The target is [ribosomal protein bS18]-alanine N-acetyltransferase, an enzyme from an unclassified member of the Bacillota. Its binding site spans helices, strands and loops, mixing aromatic side chains with glutamates and a pair of arginines.

The target's sequence is: MIIRAMNEQDIDEVLLLEKELFTAPWNREHFLFELNENPFSLCLVGTVNDRIIAASCAWIIYDRAEISTIGVHKSHQRKGYARTMLDKIHRHAAMNGVHQIFLEVRVSNQPAIALYESYGYKITKVRKNYYSDNHEDAYEMMAEVKKLVR

The starting design is a 94-residue minibinder: MMSRERREGMMEYARAMKEALKLLGPESAEQFFKILTELLKRLSAGDFETVEDFAEEARRIIRERQSNPEAALKAFRKMLEKLKKKGALEEIMR

The two are predicted to dock like this:
């Protein structure tokens, strides 16, 4: 998988990926904002055979980062690609002086929770009724960013 | 995944910040961007209990750090009005 910055020409493929992965997918305007209007944005795509099979967006805000979305195509899951995306996000965070990265995950999403824990994330907070579609709680999870090694 | 509501609140903050920066000269805009970025971090981290607590701290920092506090406070007031109308700060603090 090759990871690179997302661009406007990627959005149609990323939207297809979002619709397959999520019950409340991001729309085109959300991605256009991230690419053209958000000074804090870090948006990445992962490709295999020139096809987008992974996408992520994060906000880098001073010494804190928040992952807003991250997903891997269902046909390419369980191959370490989510970890590869996280590795790239953490490297960018370190280069930008970020100390801590945060994310939210549905409390029912045990596979994602296990992945984040194995990567070094820890649950820091429960956000009650966080997701408006089904009133599901979220775990807030945090990992500390390690200094870059040459 | 970030909730839709938190994401939209953060988007509105970034948009209102961009508009407010256009009201300032280059040096004042750079200072204001740094202040508003630090404040967004604190909002995201849950450091404020109310919108008024956020607004009072923002005004204090602007007066302390801005080379042109009068212009920056006017720009901040316009930004704050837009954010209150949208409920954006509450969604970020939630």
């Amino acid at each position: 998988m090759i990871i690179r910055a997302m661009n406007e020409q990627d959005i149609d493929e990323v939207l297809l990926l979002e619709k397959e992965l999520f019950t409340a997918p991001w729309n085109r305007e959300h991605f256009l904002f991230e690419l053209n209007e958000n000074p804090f944005s870090l948006c990445l795509v992962g490709t295999v055979n020139d096809r987008i099979i992974a996408a992520s967006c994060a906000w880098i805000i001073y010494d804190r980062a928040e992952i807003s979305t991250i997903g891997v195509h269902k046909s390419h899951q369980r191959k370490g690609y989510a970890r590869t995306m996280l590795d790239k996000i953490h490297r960018h965070a370190a280069m930008n002086g970020v100390h801590q990265i945060f994310l939210e995950v549905r409390v029912s999403n045990q596979p994602a929770i296990a992945l984040y824990e194995s990567y070094g994330y820890k649950i820091t907070k429960v956000r009650k009724n966080y997701y408006s579609d089904n009133h599901e709680d979220a775990y807030e999870m945090m990992a500390e960013v390690k200094k870059l090694v040459r | 995944m970030m909730s839709r509501e938190r994401r939209e609140g953060m988007m509105e903050y970034a948009r209102a910040m961009k508009e407010a920066l256009k009201l300032l000269g280059p040096e004042s805009a750079e200072q204001f961007f740094k202040i508003l970025t630090e404040l967004l971090k604190r909002l995201s981290a849950g450091d404020f209990e109310t919108v008024e607590d956020f607004a009072e701290e923002a005004r204090r920092i602007i007066r302390e750090r801005q080379s042109n506090p009068e212009a920056a406070l006017k720009a901040f007031r316009k930004m704050l009005e837009k954010l209150k109308k949208k409920g954006a700060l509450e969604e970020i603090m939630r």

All structures and binding changes described here are computed, and none has been confirmed by measurement.

The binder's Met1 and Met2 form backbone hydrogen bonds with target Glu104 and Ser68. Its first helix runs past target Trp26, Phe33 and Trp59, while its second covers target Phe40, Ile61 and Tyr62. Each round makes a few replacements in the best design so far, called the reference.

In round 1, the combination of R7Y, T37S and K41A makes predicted binding stronger. On the first helix, binder Arg7 rests only against target Trp26. Tyrosine keeps that contact, reaches target His30, Trp59 and Ser68, and hydrogen-bonds to Glu34. A ring tipped with a hydroxyl seems well suited to this partly aromatic, partly polar patch.

On the second helix, the smaller Ser37 lets go of target Ile61, and Ala41 gives up a salt bridge to target Asp63. Tyrosine is a plausible source of the gain, but its effect is not isolated. All three replacements enter the reference.

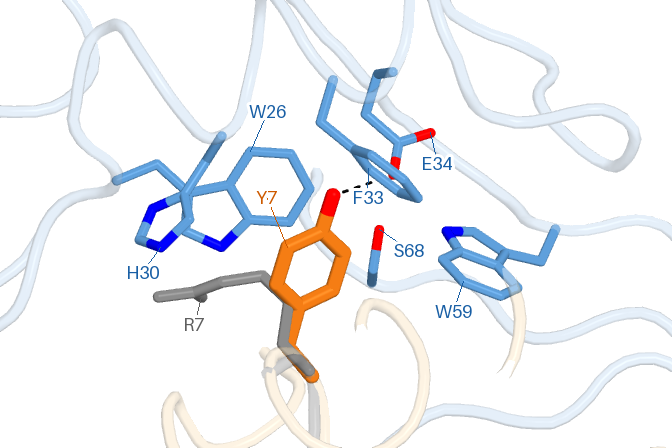
R7Y is shown with the old side chain in gray, the new one in orange, and target residues including Trp26, His30 and Glu34 in blue. The close-ups each come from a single predicted structure, whose polar contacts are dashed; the text follows the consensus of the predictions, so the two can differ.

In round 2's variant, M2I with R6Y and S37R, predicted recognition of the target is far poorer. No reliable bound arrangement emerges, so the new contacts are unknown. A branched isoleucine might disturb the backbone pairing with target Ser68, or arginine might crowd target Phe40, where the small Ser37 sits.

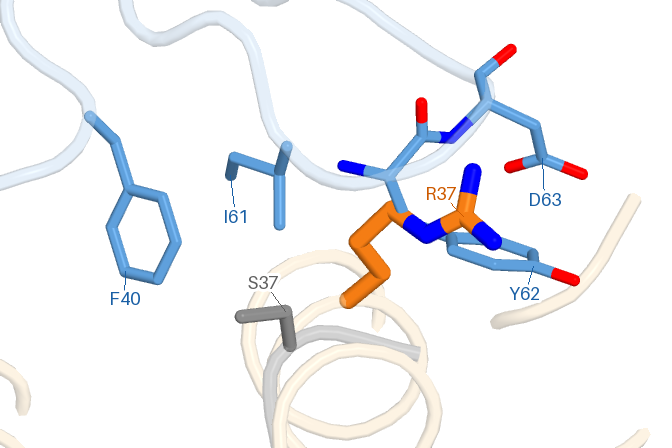
S37R is overlaid on the earlier pose, near target Phe40, Ile61, Tyr62 and Asp63.

The round 3 mutant, carrying E5L, M10L and S37A, should bind about as well as the reference. Binder Leu10 takes over methionine's contact with target Trp59, and Ala37 still meets target Phe40. Leu5 loses glutamate's hydrogen bond to target Ser132, suggesting that this bond matters little. The reference stays as it is.

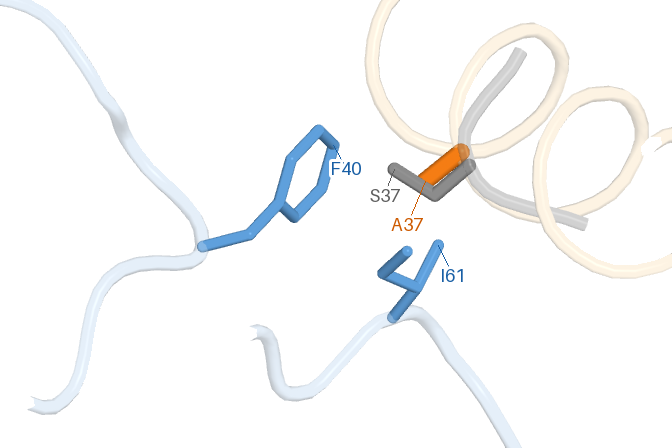
S37A appears beside target Phe40 and Ile61.

In round 4, the binder bearing M2T, E38I and R94H is predicted to fall far short of the reference. The original residues touch target Ser68, Tyr62 and the backbone of Asn129, respectively, but the variant cannot be placed with confidence. This is another setback involving a branched residue at binder position 2, though other replacements accompany it both times.

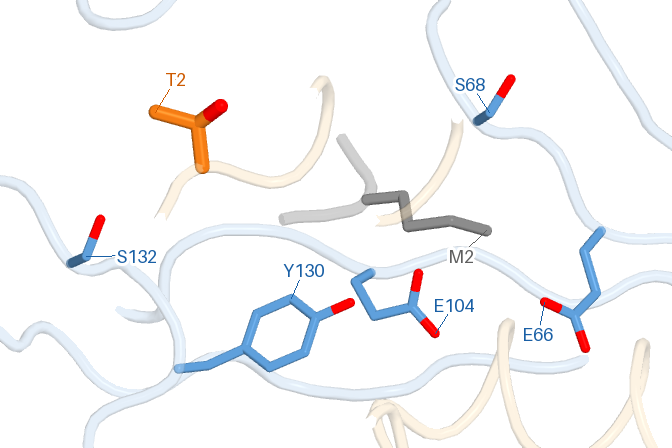
M2T is superimposed on the earlier pose, with target Ser68, Glu104 and Tyr130 nearby.

The predicted outcome of round 5, M10K with A14V, is a gain in binding. Both sit on the first helix. Lysine's long hydrocarbon stem preserves methionine's contact with target Trp59, while its charged tip adds a salt bridge to target Glu66. Valine extends alanine's contact with target Phe33 to Phe40 and Trp59, apparently filling space between the rings. Either or both could account for the gain, and both join the reference.

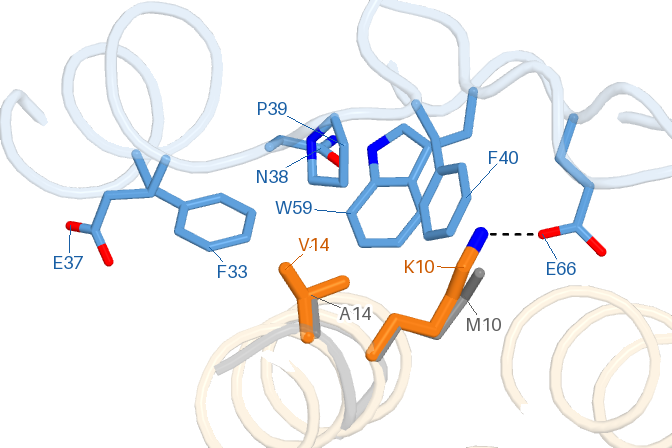
A14V and M10K are drawn among target residues including Phe33, Phe40, Trp59 and Glu66.

Round 6 examines Y7Q, K10I and A41I. Predicted binding is sharply diminished, and the model settles on no dependable complex. The variant lacks both the broadly packed ring of binder Tyr7 and the charge that pairs Lys10 with target Glu66. It also adds bulk where Ala41 meets target Tyr62 and Arg64. Any of these could contribute.

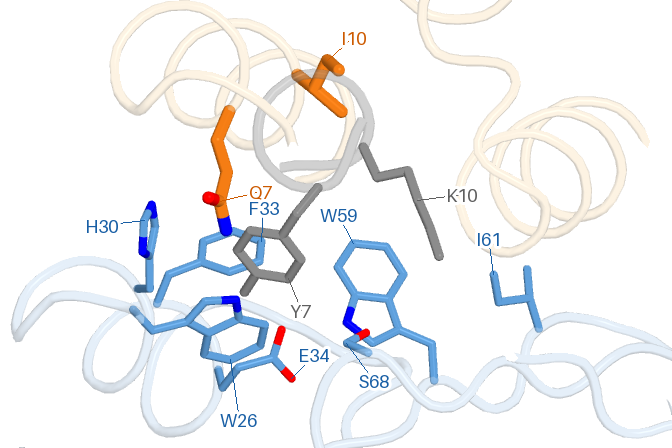
Y7Q and K10I are laid over the earlier pose, near target Trp26, Glu34 and Trp59.

In round 7, combining R6W, Y7W and K18R makes computed binding much weaker. In the reference, these first-helix positions touch target Tyr130, the patch around Trp26 and the backbone of Glu37, respectively. Adjacent tryptophans may be hard to accommodate, but the variant's placement is too uncertain to show the cause.

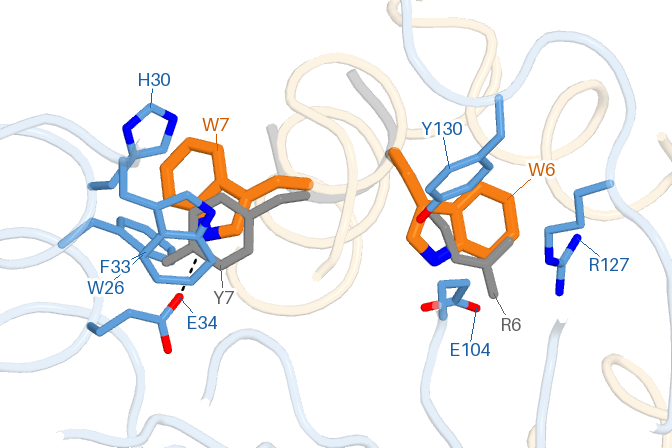
Y7W and R6W appear with target residues including Trp26, His30, Arg127 and Tyr130.

In the E5A and L40G variant of round 8, modelled recognition is intact. The hydrogen bond to target Ser132 again disappears without evident cost. More surprisingly, binder Leu40 lies against target Phe40, Trp59 and Ile61, whereas glycine only grazes Ile61. The contacts do not explain why this loss is tolerated, and the reference is unchanged.

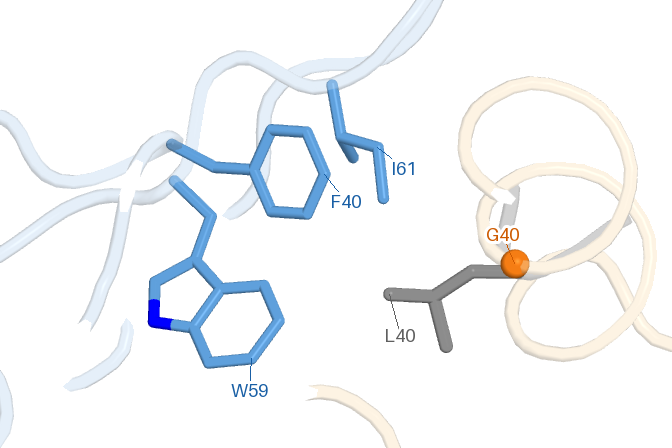
L40G is shown facing target Phe40, Trp59 and Ile61.

Round 9's mutant, R4N with Y7S, should bind much less avidly than the reference. Serine keeps none of tyrosine's steady contacts, and binder position 4 leaves target Pro25 and His30 for Ser68. The binder shifts, with Met1 losing its hold on target Phe22, Trp26 and Glu104. Arg4, Tyr7 or both may therefore help keep the binder's N-terminus in register.

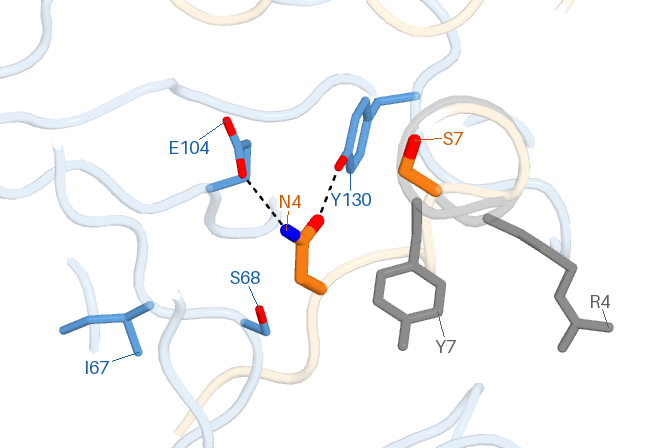
R4N and Y7S are shown with the old binder overlaid on the new pose, near target Ile67, Ser68, Glu104 and Tyr130.

The binder bearing R6E and M11F, in round 10, is expected to underperform the reference by a wide margin. Binder Arg6 sits close to the like charges of target Arg64 and Arg127. Glutamate gains a salt bridge to Arg127 and a hydrogen bond to Tyr130, but now lies near target Glu66 and Glu104, possibly trading one repulsion for another. Binder Phe11 keeps methionine's contact with target Phe33, though its rigid bulk could share the blame.

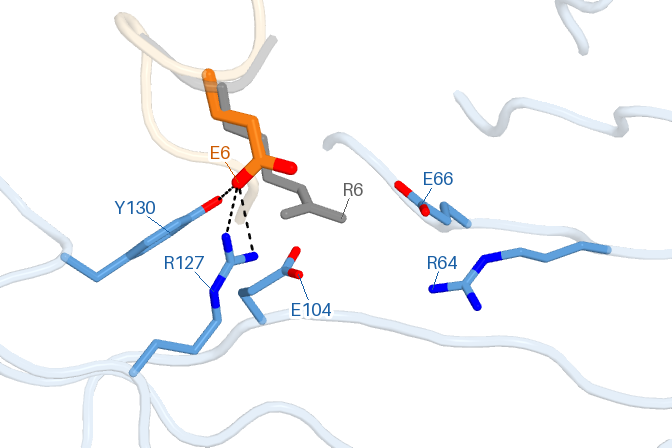
R6E is surrounded by target Arg64, Glu66, Glu104, Arg127 and Tyr130.

For round 11, the computed outcome of M1N, Y7T and K10E is a large loss of binding. Binder Asn1 loses target Trp26 but adds hydrogen bonds to Thr69 and the Ile70 backbone. Of tyrosine's partners, Thr7 retains only target Trp26. Glu10 still touches target Trp59, yet puts a negative charge beside Glu66 in place of a salt bridge. Lost packing and repulsion probably outweigh the new bonds.

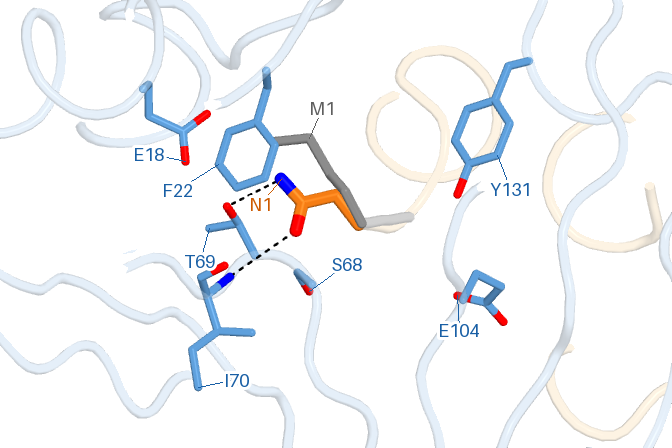
M1N is drawn with target residues including Phe22, Thr69, Ile70 and Glu104.

Round 12 examines K10M and N68D. Predicted binding is essentially unaffected, and the reference stands. Binder position 68 lies in a loop and makes no lasting target contact as either residue. Met10 keeps target Trp59 but gives up the Glu66 salt bridge. That bridge thus looks dispensable, which points to Val14 as the likelier source of round 5's gain.

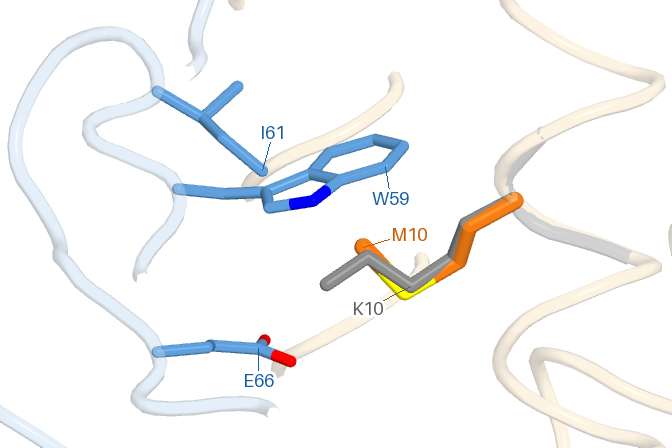
K10M appears next to target Trp59, Ile61 and Glu66.

In round 13, the set Y7W, S37A and S44T makes no real difference to modelled binding. Tryptophan preserves the contacts with target Trp26 and His30 and the hydrogen bond to Glu34, exchanging Trp59 and Ser68 for target Phe33. Binder Ala37 stays against target Phe40, and Thr44 adds hydrogen bonds to target Arg64. Another aromatic donor can apparently serve at position 7, so Y7W alone is unlikely to explain round 7. These replacements are not carried forward.

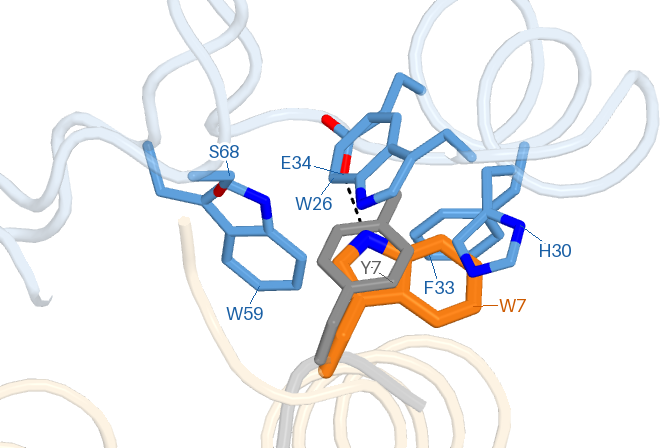
Y7W is shown among target Trp26, His30, Phe33, Glu34, Trp59 and Ser68.

In round 14's variant, M1Y with K10E and S37L, predicted recognition is much poorer. Binder Tyr1 gains a hydrogen bond to target Arg106 but loses methionine's packing against Trp26 and Thr69. Leu37 reaches beyond target Phe40 to Ile61 and Tyr62, while binder Val14 slips off Phe40. Glu10 again faces target Glu66, and creating a repulsion there may cost more than simply removing a salt bridge.

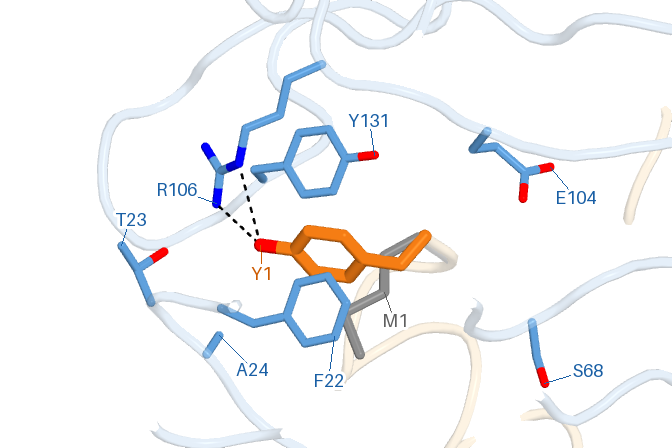
M1Y is pictured with target residues including Phe22, Glu104, Arg106 and Tyr131.

The Y7T, S37L and E38I mutant of round 15 should bind far less avidly than the reference. Binder Leu37 and Ile38 keep their predecessors' partners, target Phe40 and Tyr62. Thr7 once more reaches only target Trp26 and lacks the Glu34 hydrogen bond. The missing ring is the clearest suspect, although the second-helix replacements may contribute.

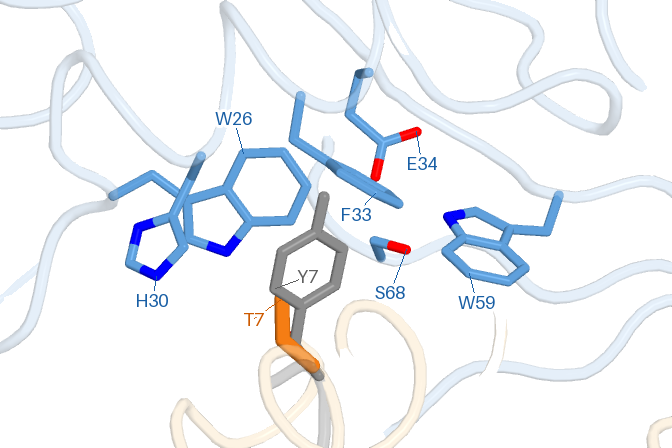
Y7T is displayed with target residues including Trp26, His30, Glu34 and Trp59.

In round 16, the binder bearing R6Y and S37I is predicted to underperform the reference. Tyr6 removes the positive charge near the target's arginines and hydrogen-bonds to target Glu66, while Ile37 adds contact with target Ile61. However, binder Phe33 loses target Pro39, and binder Leu40 loses target Phe40. The local gains may come at the expense of neighboring packing.

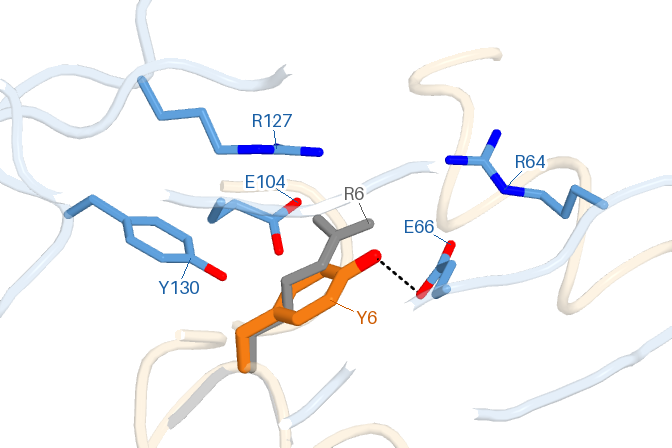
R6Y is shown near target Arg64, Glu66, Glu104, Arg127 and Tyr130.

The best design is the one from round 5, carrying R7Y, M10K, A14V, T37S and K41A. It is predicted to bind far better than the start, with a confidently modelled interface.

Its sequence is: MMSRERYEGKMEYVRAMKEALKLLGPESAEQFFKILSELLARLSAGDFETVEDFAEEARRIIRERQSNPEAALKAFRKMLEKLKKKGALEEIMR

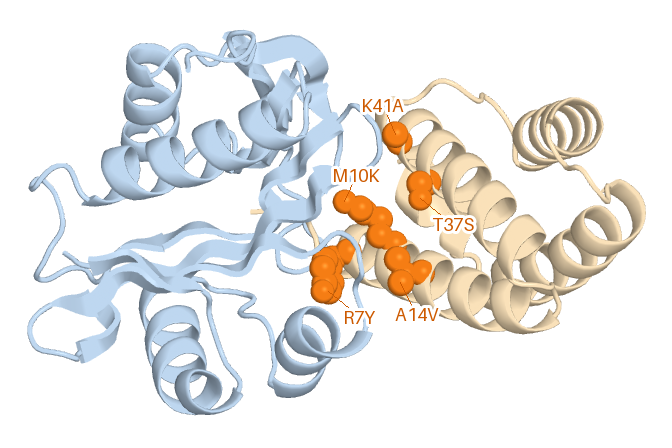
The whole complex shows the target in pale blue and the binder in pale orange, with side chains that differ from the start as orange spheres.

Against this target, the predictions favor a first helix that fits closely onto the aromatic surface. That means an aromatic hydrogen-bond donor at binder position 7, tyrosine or tryptophan, reaching target Trp26, His30 and Glu34, and a compact hydrophobe such as valine at position 14, between target Phe33, Phe40 and Trp59. Position 10 suits a side chain that can lie along target Trp59, as lysine, methionine and leucine do. The best design also keeps Met1 and Met2 paired with the target's strands and Arg6 against target Tyr130. Serine or alanine suits binder position 37, while positions 5 and 40 appear forgiving.

The predictions disfavor variants with a nonaromatic polar residue at binder position 7, glutamate at 6 or 10, aromatics at 6, branching at 2 or bulk at 37. Each of these appears only alongside other replacements, so they are patterns to avoid whose individual costs remain uncertain.